The starting design is a helical minibinder of 77 residues that lays its third helix against a helical face of the target, a coiled coil domain-containing protein from Desulfosarcina. Each reported effect rests on a predicted interface, so structures and outcomes alike are computed rather than measured.

Target sequence: MVDKKEAFVEQLKKKYDHLNYLWNIERNKLEAGAQHESAEVIKKFEEKRERFRNLRGDMKAKIKALDLAGESAWGDMKDGAEEAWKALAEAFEKASSHFKK

Starting binder sequence: SSEENQRVLDRLARLKKESIKNPFDEELFRERSRIAKDYIRYLKEQGDPAAYYFEMLLGGLLEDVENAREEAEARAQ

A model of the two together, with the target as the first chain:
């Protein structure tokens, strides 16, 4: 049981760190290329970026709370953390694909 | 104007370098980012869509500072 919580939290931390690494690469590419984009395209990207940043902050807070949780609390938090991760990954894909079309 | 855009871009580039070197100096960032914030406000008042580009660049700069803070904290542990 303790191994299951520790494994879940560690896997989630690794996925978060890897996604954040990819995000910083993609964001720097998008910013470098955005000088010639229309204001409409930039505005829509900024909306997607803001959503990603909000969800990333939420995911980080949930990882911290899971890490601190006792055995009786973490099971109730697991589903919420998985849904937060799914939303964050979807927001990453929407934002990172914005200029690739 | 194109000249004003380039001046603000140059200041943002310098601010990025300084902020990464001093990522916990919030006063440095606040004082040095003010010209970009003022220019964005000016562009919005003029209805100039370039405001969106400069807002994006300033937001990216904030993320760069956050990343530098995280890196510095990791090394201190």
């Amino acid at each position: 049981m303790v191994d299951k919580k520790e494994a879940f939290v560690e896997q989630l931390k690794k996925k978060y760190d890897h996604l954040n690494y990819l995000w910083n690469i993609e964001r720097n590419k998008l910013e470098a290329g955005a000088q010639h984009e229309s204001a409409e395209v930039i505005k829509k990207f900024e909306e997607k970026r803001e959503r990603f940043r909000n969800l990333r902050g939420d995911m980080k807070a949930k990882i911290k709370a899971l890490d601190l949780a006792g055995e009786s609390a973490w099971g109730d938090m697991k589903d919420g953390a998985e849904e937060a991760w799914k939303a964050l990954a979807e927001a990453f894909e929407k934002a990172s694909s914005h200029f690739k079309k | 104007s194109s000249e004003e855009n380039q001046r603000v871009l140059d200041r943002l580039a310098r601010l990025k370098k300084e902020s990464i070197k001093n990522p916990f100096d919030e006063e440095l960032f606040r004082e040095r980012s003010r010209i970009a914030k003022d220019y964005i406000r000016y562009l919005k008042e003029q209805g100039d869509p370039a405001a969106y580009y400069f807002e994006m660049l300033l937001g990216g700069l904030l993320e760069d500072v956050e990343n530098a803070r995280e890196e510095a904290e990791a090394r201190a542990q």

At one end of the interface, binder Pro49, Tyr52, Tyr53 and Met56 cover a largely nonpolar patch around target Ala34, Ala39, Ile42 and Phe45. In the middle, the backbones of binder Gly59 and Gly60 hydrogen bond to target Arg49 and Arg27, respectively. Beyond them, binder Glu63, Asp64, Glu66 and Glu70 face a basic stretch comprising target Arg27, Arg49, Arg53, Arg56 and Lys60, while binder Asn67 hydrogen bonds to target Asn24. Each design mutates the binder and is compared with the current lead, initially this starting sequence.

Given p.Asn67Asp, the model expects diminished binding. The third-helix side chain hydrogen bonds to target Asn24 both before and after, so the contacts do not explain the decline. Replacing the amide with a carboxylate may be unfavorable on a binder face that is already acidic. Asn67 is retained.

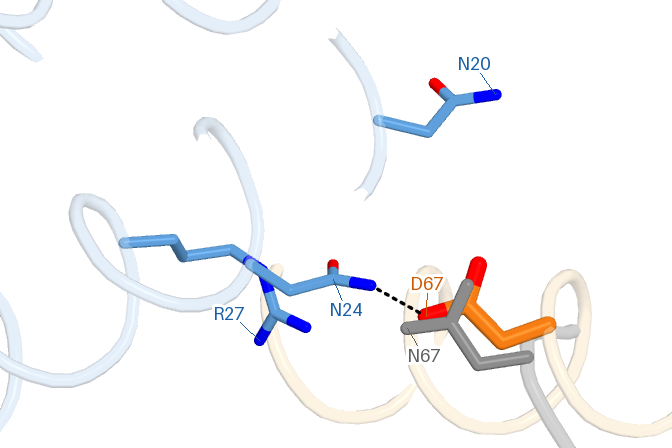
The p.Asn67Asp site near target Asn20, Asn24 and Arg27, with the old side chain in gray, the new one in orange and target residues in blue. Dashes in these pictures mark polar contacts in a single prediction; the text counts only contacts that most of the models share.

Relative to the current lead, p.Glu63Tyr is predicted to weaken the association greatly. Glu63 hydrogen bonds to target Trp23 and forms salt bridges with target Arg27, Arg49 and Arg56. The tyrosine design yields no reliable placement on the target, so its contacts cannot be described. A bulky, neutral ring presumably cannot replace a carboxylate amid these arginines, and the mutation is dropped.

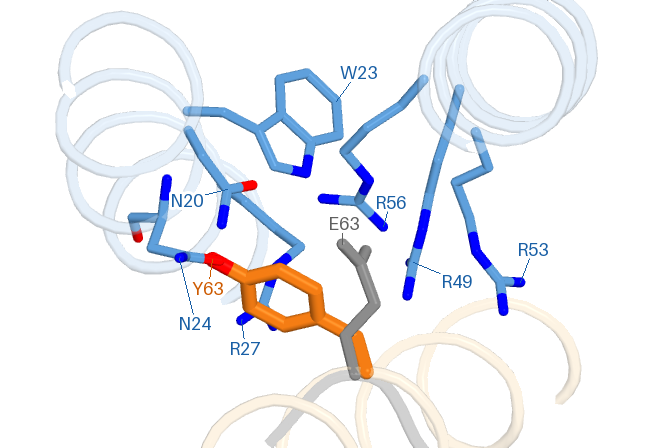
The p.Glu63Tyr variant laid onto the earlier design's pose, with target residues including Trp23, Arg27, Arg49 and Arg56.

In the p.Glu63His variant, predicted recognition of the target is far poorer than in the current lead. The binding mode is again too uncertain to interpret. Histidine is smaller than tyrosine and can form hydrogen bonds, but it also lacks a negative charge, which points to charge as the likely requirement. Glu63 stays.

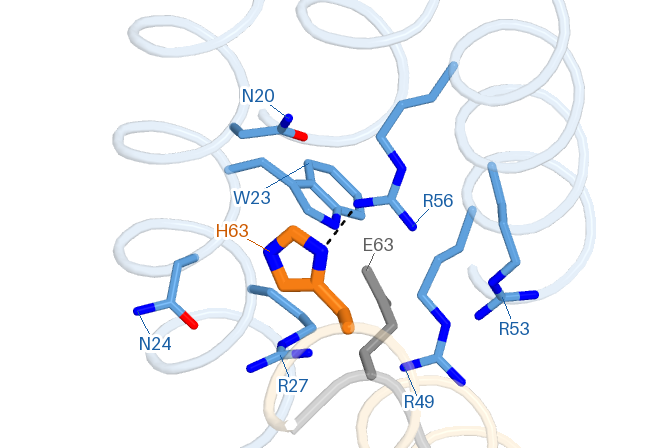
The p.Glu63His site with target Trp23, Arg27, Arg49, Arg53 and Arg56 among the residues drawn.

For the p.Leu61Ile variant, predicted binding improves. Position 61 lies in the third helix, but neither leucine nor isoleucine touches the target consistently, so direct contacts do not account for the gain. The β-branched side chain might alter packing within the binder and thereby how the helix is presented. This design becomes the current lead.

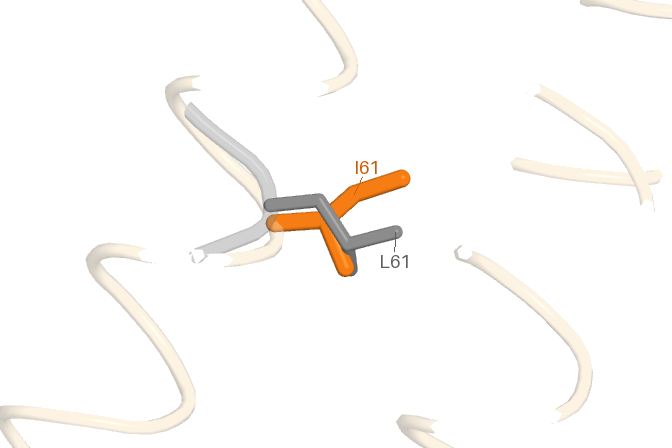
The p.Leu61Ile site, with no target residue near enough to be drawn.

With p.Ser19Ala, the model expects essentially unaltered binding. Neither side chain at this first-helix position makes a persistent contact with the target. Elsewhere, binder Glu63 gains packing against target Trp23 and Arg49 and a salt bridge to the latter, while binder Tyr53 loses a hydrogen bond that the current lead makes to the backbone of target Glu31. These shifts bring no evident net benefit, and Ser19 is kept.

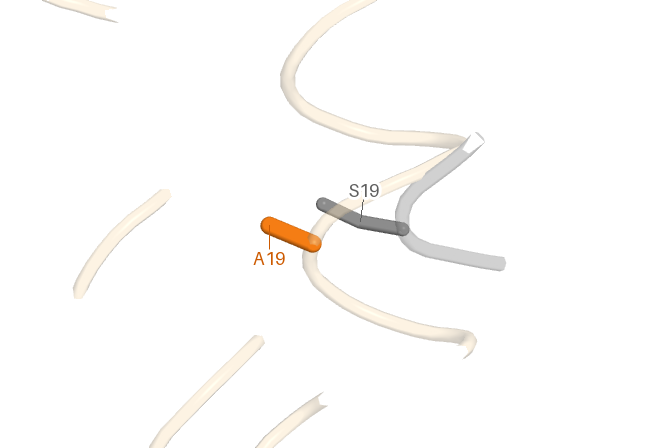
The p.Ser19Ala site, with the old binder laid onto the new pose and no target residue in drawing range.

Compared with the current lead, p.Asn67Glu weakens the modelled association. The longer side chain gives up the hydrogen bond to target Asn24, instead resting against that residue and forming a salt bridge with target Arg27. Binder Glu63 also gains packing against target Arg53. Since aspartate and glutamate both fall short, position 67 appears to prefer a neutral amide, perhaps because Arg27 already has acidic partners. The mutation is not adopted.

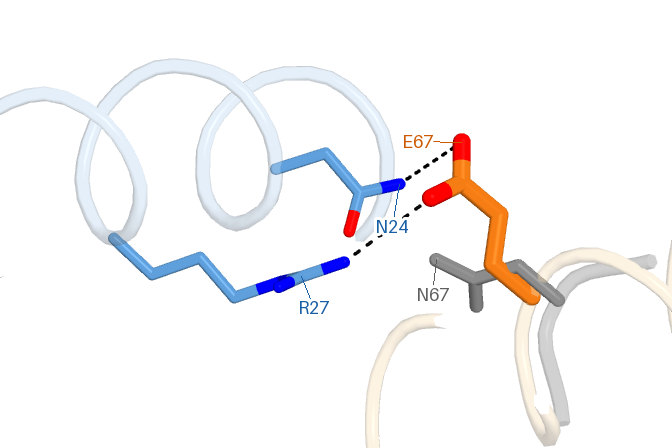
The p.Asn67Glu site beside target Asn24 and Arg27.

In the p.Gly60Asn variant, computed recognition of the target is greatly improved. Glycine offers only a backbone hydrogen bond to target Arg27. Asparagine preserves that bond, packs against Arg27, and adds hydrogen bonds to the Arg27 backbone and to target Glu31 and Arg49. An amide can both donate and accept hydrogen bonds, which plausibly suits a site bordered by opposite charges. This design, carrying Ile61 and Asn60, becomes the current lead.

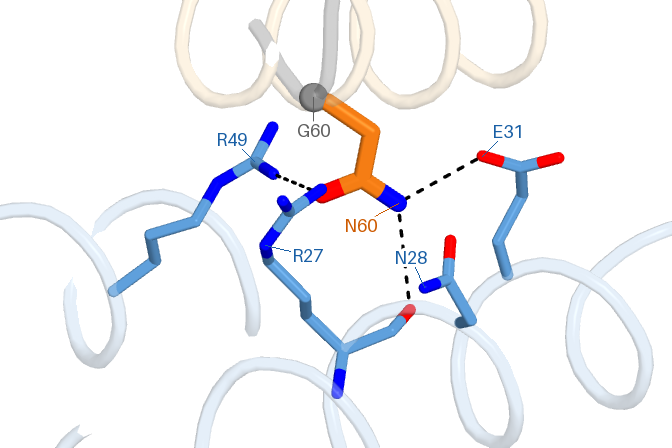
The p.Gly60Asn site among target Arg27, Asn28, Glu31 and Arg49.

For p.Glu63His, now made in the Asn60 background, predicted binding deteriorates sharply. In the current lead, Glu63 hydrogen bonds to target Trp23 and pairs with target Arg27, Arg53 and Arg56. Histidine lies against target Arg27, Arg49 and Arg53 but keeps none of those polar interactions. Binder Glu66 gains packing on Arg53 and a salt bridge to Arg56, evidently without making up the loss. Filling this site seems insufficient without the charge, and Glu63 remains.

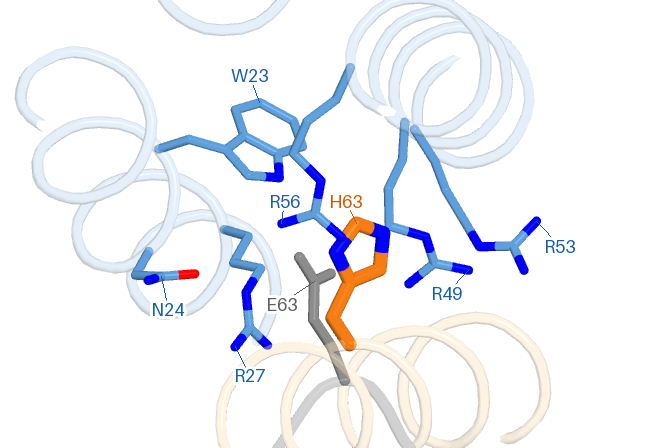
The p.Glu63His site surrounded by target Trp23, Asn24, Arg27, Arg49, Arg53 and Arg56.

Given p.Tyr53Lys, the model expects binding to stay about the same. Tyr53 of the third helix hydrogen bonds to the backbone of target Glu31 and packs against target Glu31, Ala34, Gln35 and Ile42. Lysine merely grazes Ile42, while binder Glu63 gains packing against target Trp23. The contacts do not explain why losing so much costs so little, but the result suggests that the ring is dispensable. The current lead keeps Tyr53.

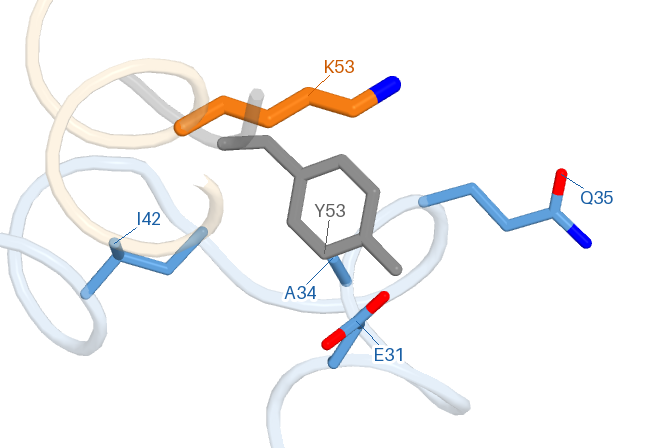
The p.Tyr53Lys site facing target Glu31, Ala34, Gln35 and Ile42.

Relative to the current lead, p.Leu9Glu leaves the predicted association largely unchanged. Leu9 reaches from the first helix to lie against target Gln35, whereas glutamate has no lasting contact with the target. Binder Pro49 meanwhile gains packing against target Ala39. The contact between leucine and the polar Gln35 is probably of little value, and the mutation is not carried forward.

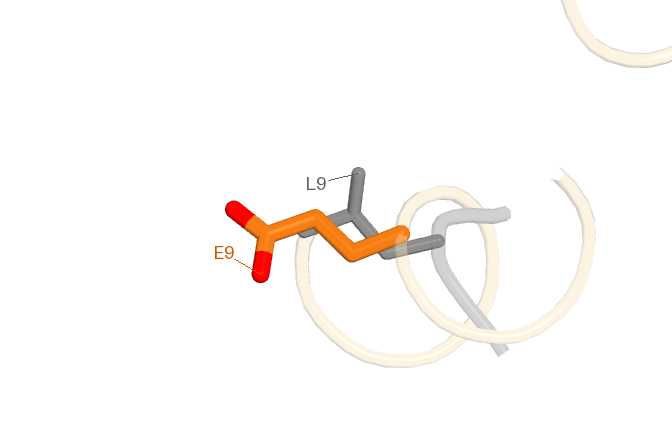
The p.Leu9Glu site, with the old binder laid onto the new pose and no target residue close enough to show.

In the p.Tyr53Trp variant, modelled recognition of the target is about equal to that of the current lead. The larger ring keeps contact with target Ala34 and Ile42 and extends to target Glu37, Ser38 and Ala39, but leaves Gln35 and Glu31, including the backbone hydrogen bond. Binder Glu63 again gains packing against target Trp23. With tyrosine, lysine and tryptophan faring alike, position 53 appears permissive. Tyr53 is retained.

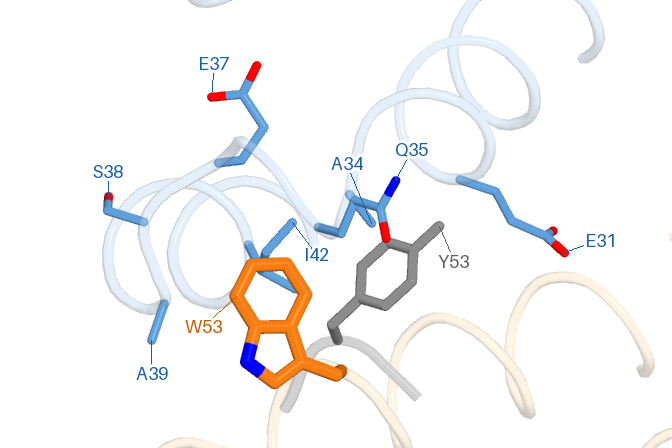
The p.Tyr53Trp site with target Glu31, Ala34, Gln35, Glu37, Ser38, Ala39 and Ile42.

For the p.Glu70Ser variant, binding to the target is predicted to deteriorate. Glu70, far along the third helix, forms a salt bridge with target Lys60, which the short, neutral serine only brushes. The ion pair seems to contribute despite lying at the edge of the interface, so Glu70 stays.

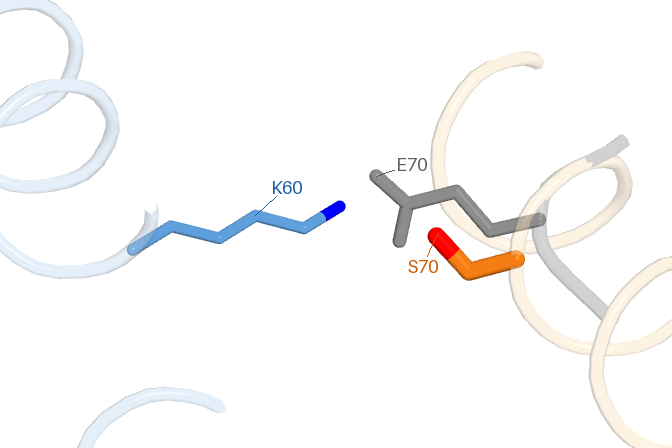
The p.Glu70Ser site opposite target Lys60.

With p.Leu9Asn, the model expects much the same binding. Like glutamate, asparagine loses the packing against target Gln35 and forms no stable contact in its place. Tolerance of both a charged and a neutral polar residue supports the inference that this first-helix position contributes little. The current lead is unchanged.

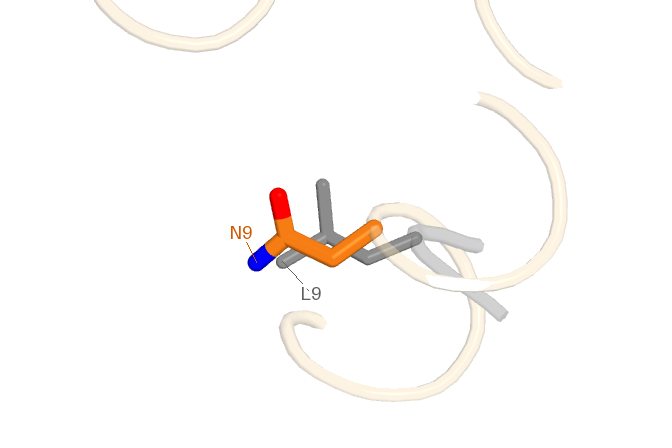
The p.Leu9Asn site, with the old binder laid onto the new pose and no target residue within drawing distance.

Against the current lead, p.Asn60Asp is predicted to weaken the association severely. Aspartate packs against target Arg27 and Glu31 and forms salt bridges with target Arg27 and Arg49, but the hydrogen-bond network of asparagine is lost, and a negative charge now sits close to Glu31. Repulsion, together with the absence of a side-chain donor for Glu31 and the Arg27 backbone, probably outweighs the new ion pairs. Asn60 is kept.

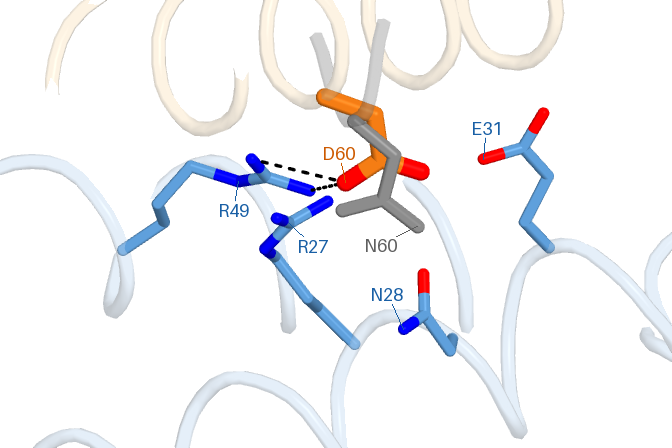
The p.Asn60Asp site between target Arg27, Asn28, Glu31 and Arg49.

In the p.Lys16Ile variant, predicted recognition of the target is much poorer. In the current lead, Lys16 of the first helix hydrogen bonds to target Asn28. Isoleucine, shorter and nonpolar, makes no sustained contact, and the hydrogen bond between binder Asn67 and target Asn24 also disappears. That second loss suggests that Lys16 helps hold the binder in position as a whole. The mutation is dropped.

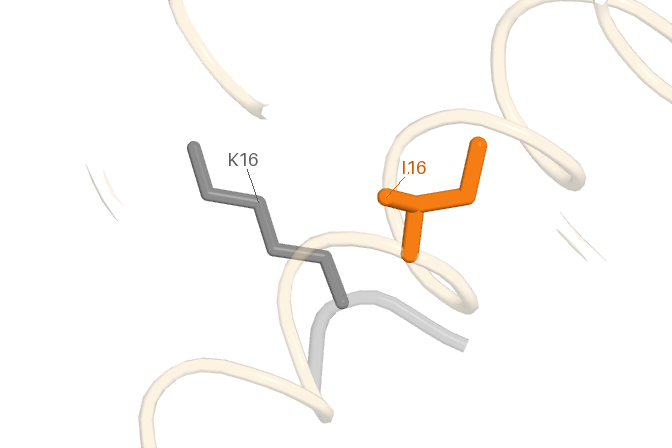
The p.Lys16Ile site, with the old binder laid onto the new pose and no target residue near enough to appear.

For the p.Asn60Gln variant, computed binding declines. Glutamine keeps the hydrogen bonds to target Glu31, Arg49 and the Arg27 backbone, and packs against Arg27 and Glu31, but the bond from the binder's own backbone to Arg27 is lost. Elsewhere, binder Glu63 gains packing on target Trp23, and binder Glu66 and Glu73 gain salt bridges to target Arg56 and Lys60, respectively. The smaller penalty than with aspartate suggests that the amide suits the site, but that an extra methylene disturbs the fit. Asn60 remains.

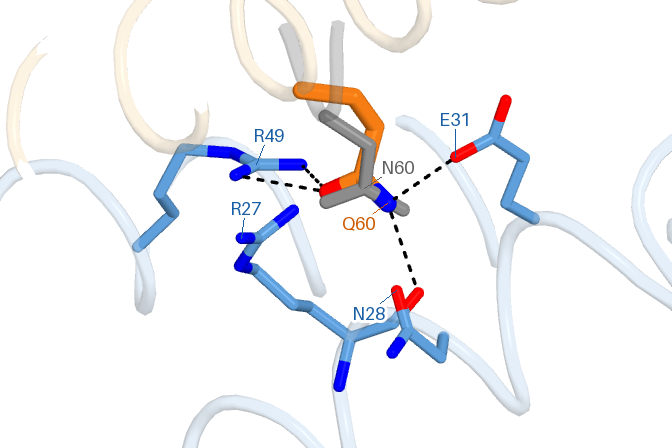
The p.Asn60Gln site next to target Arg27, Asn28, Glu31 and Arg49.

Given p.Glu66Asn, the model expects reduced binding. Glu66 of the third helix forms a salt bridge with target Arg53, while the shorter, uncharged asparagine does not reliably reach the target. Loss of this ion pair is the likely cause, and Glu66 is retained.

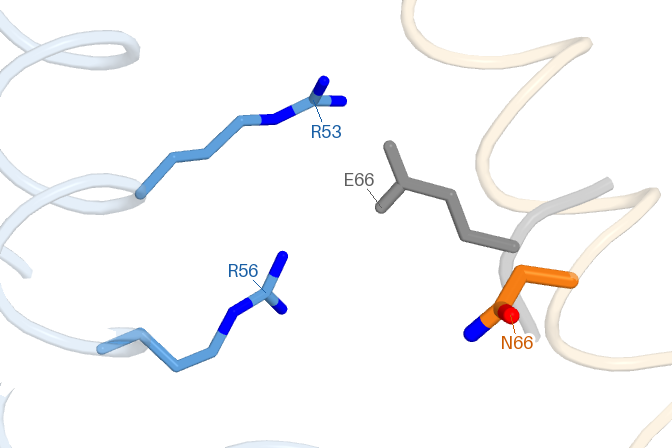
The p.Glu66Asn site near target Arg53 and Arg56.

The best design overall combines p.Leu61Ile and p.Gly60Asn. Its interface is modelled with confidence, and its predicted binding is far better than that of the starting design.

Final binder sequence: SSEENQRVLDRLARLKKESIKNPFDEELFRERSRIAKDYIRYLKEQGDPAAYYFEMLLGNILEDVENAREEAEARAQ

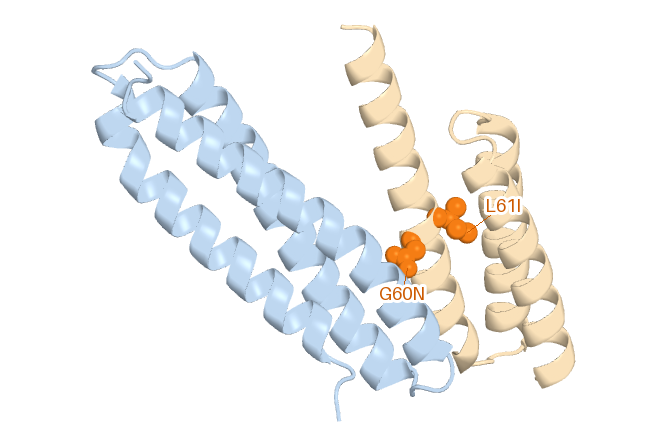
The whole final complex, with the target in pale blue, the binder in pale orange and the side chains that differ from the start as orange spheres.

The predictions favor a binder that matches this target's charges closely. Along the basic stretch, they favor glutamate at binder position 63 against target Trp23, Arg27, Arg53 and Arg56, at position 66 against target Arg53, and at position 70 against target Lys60. Position 60 is best served by a short, neutral amide linking target Arg27, Glu31 and Arg49. Asparagine is also preferred at position 67, facing target Asn24, and lysine at position 16, reaching target Asn28. Isoleucine is favored over leucine at position 61, although it lacks direct contact.

Binder Tyr52 and Met56 cover the nonpolar patch and Asp64 pairs with target Arg27, but their importance is untested, while positions 9, 19 and 53 tolerate the substitutions tried. The predictions argue against neutral residues in place of the glutamates at 63, 66 and 70, a nonpolar residue at 16, and a longer amide at 60. They also disfavor acids at 60 and 67, even where these form new salt bridges with the target.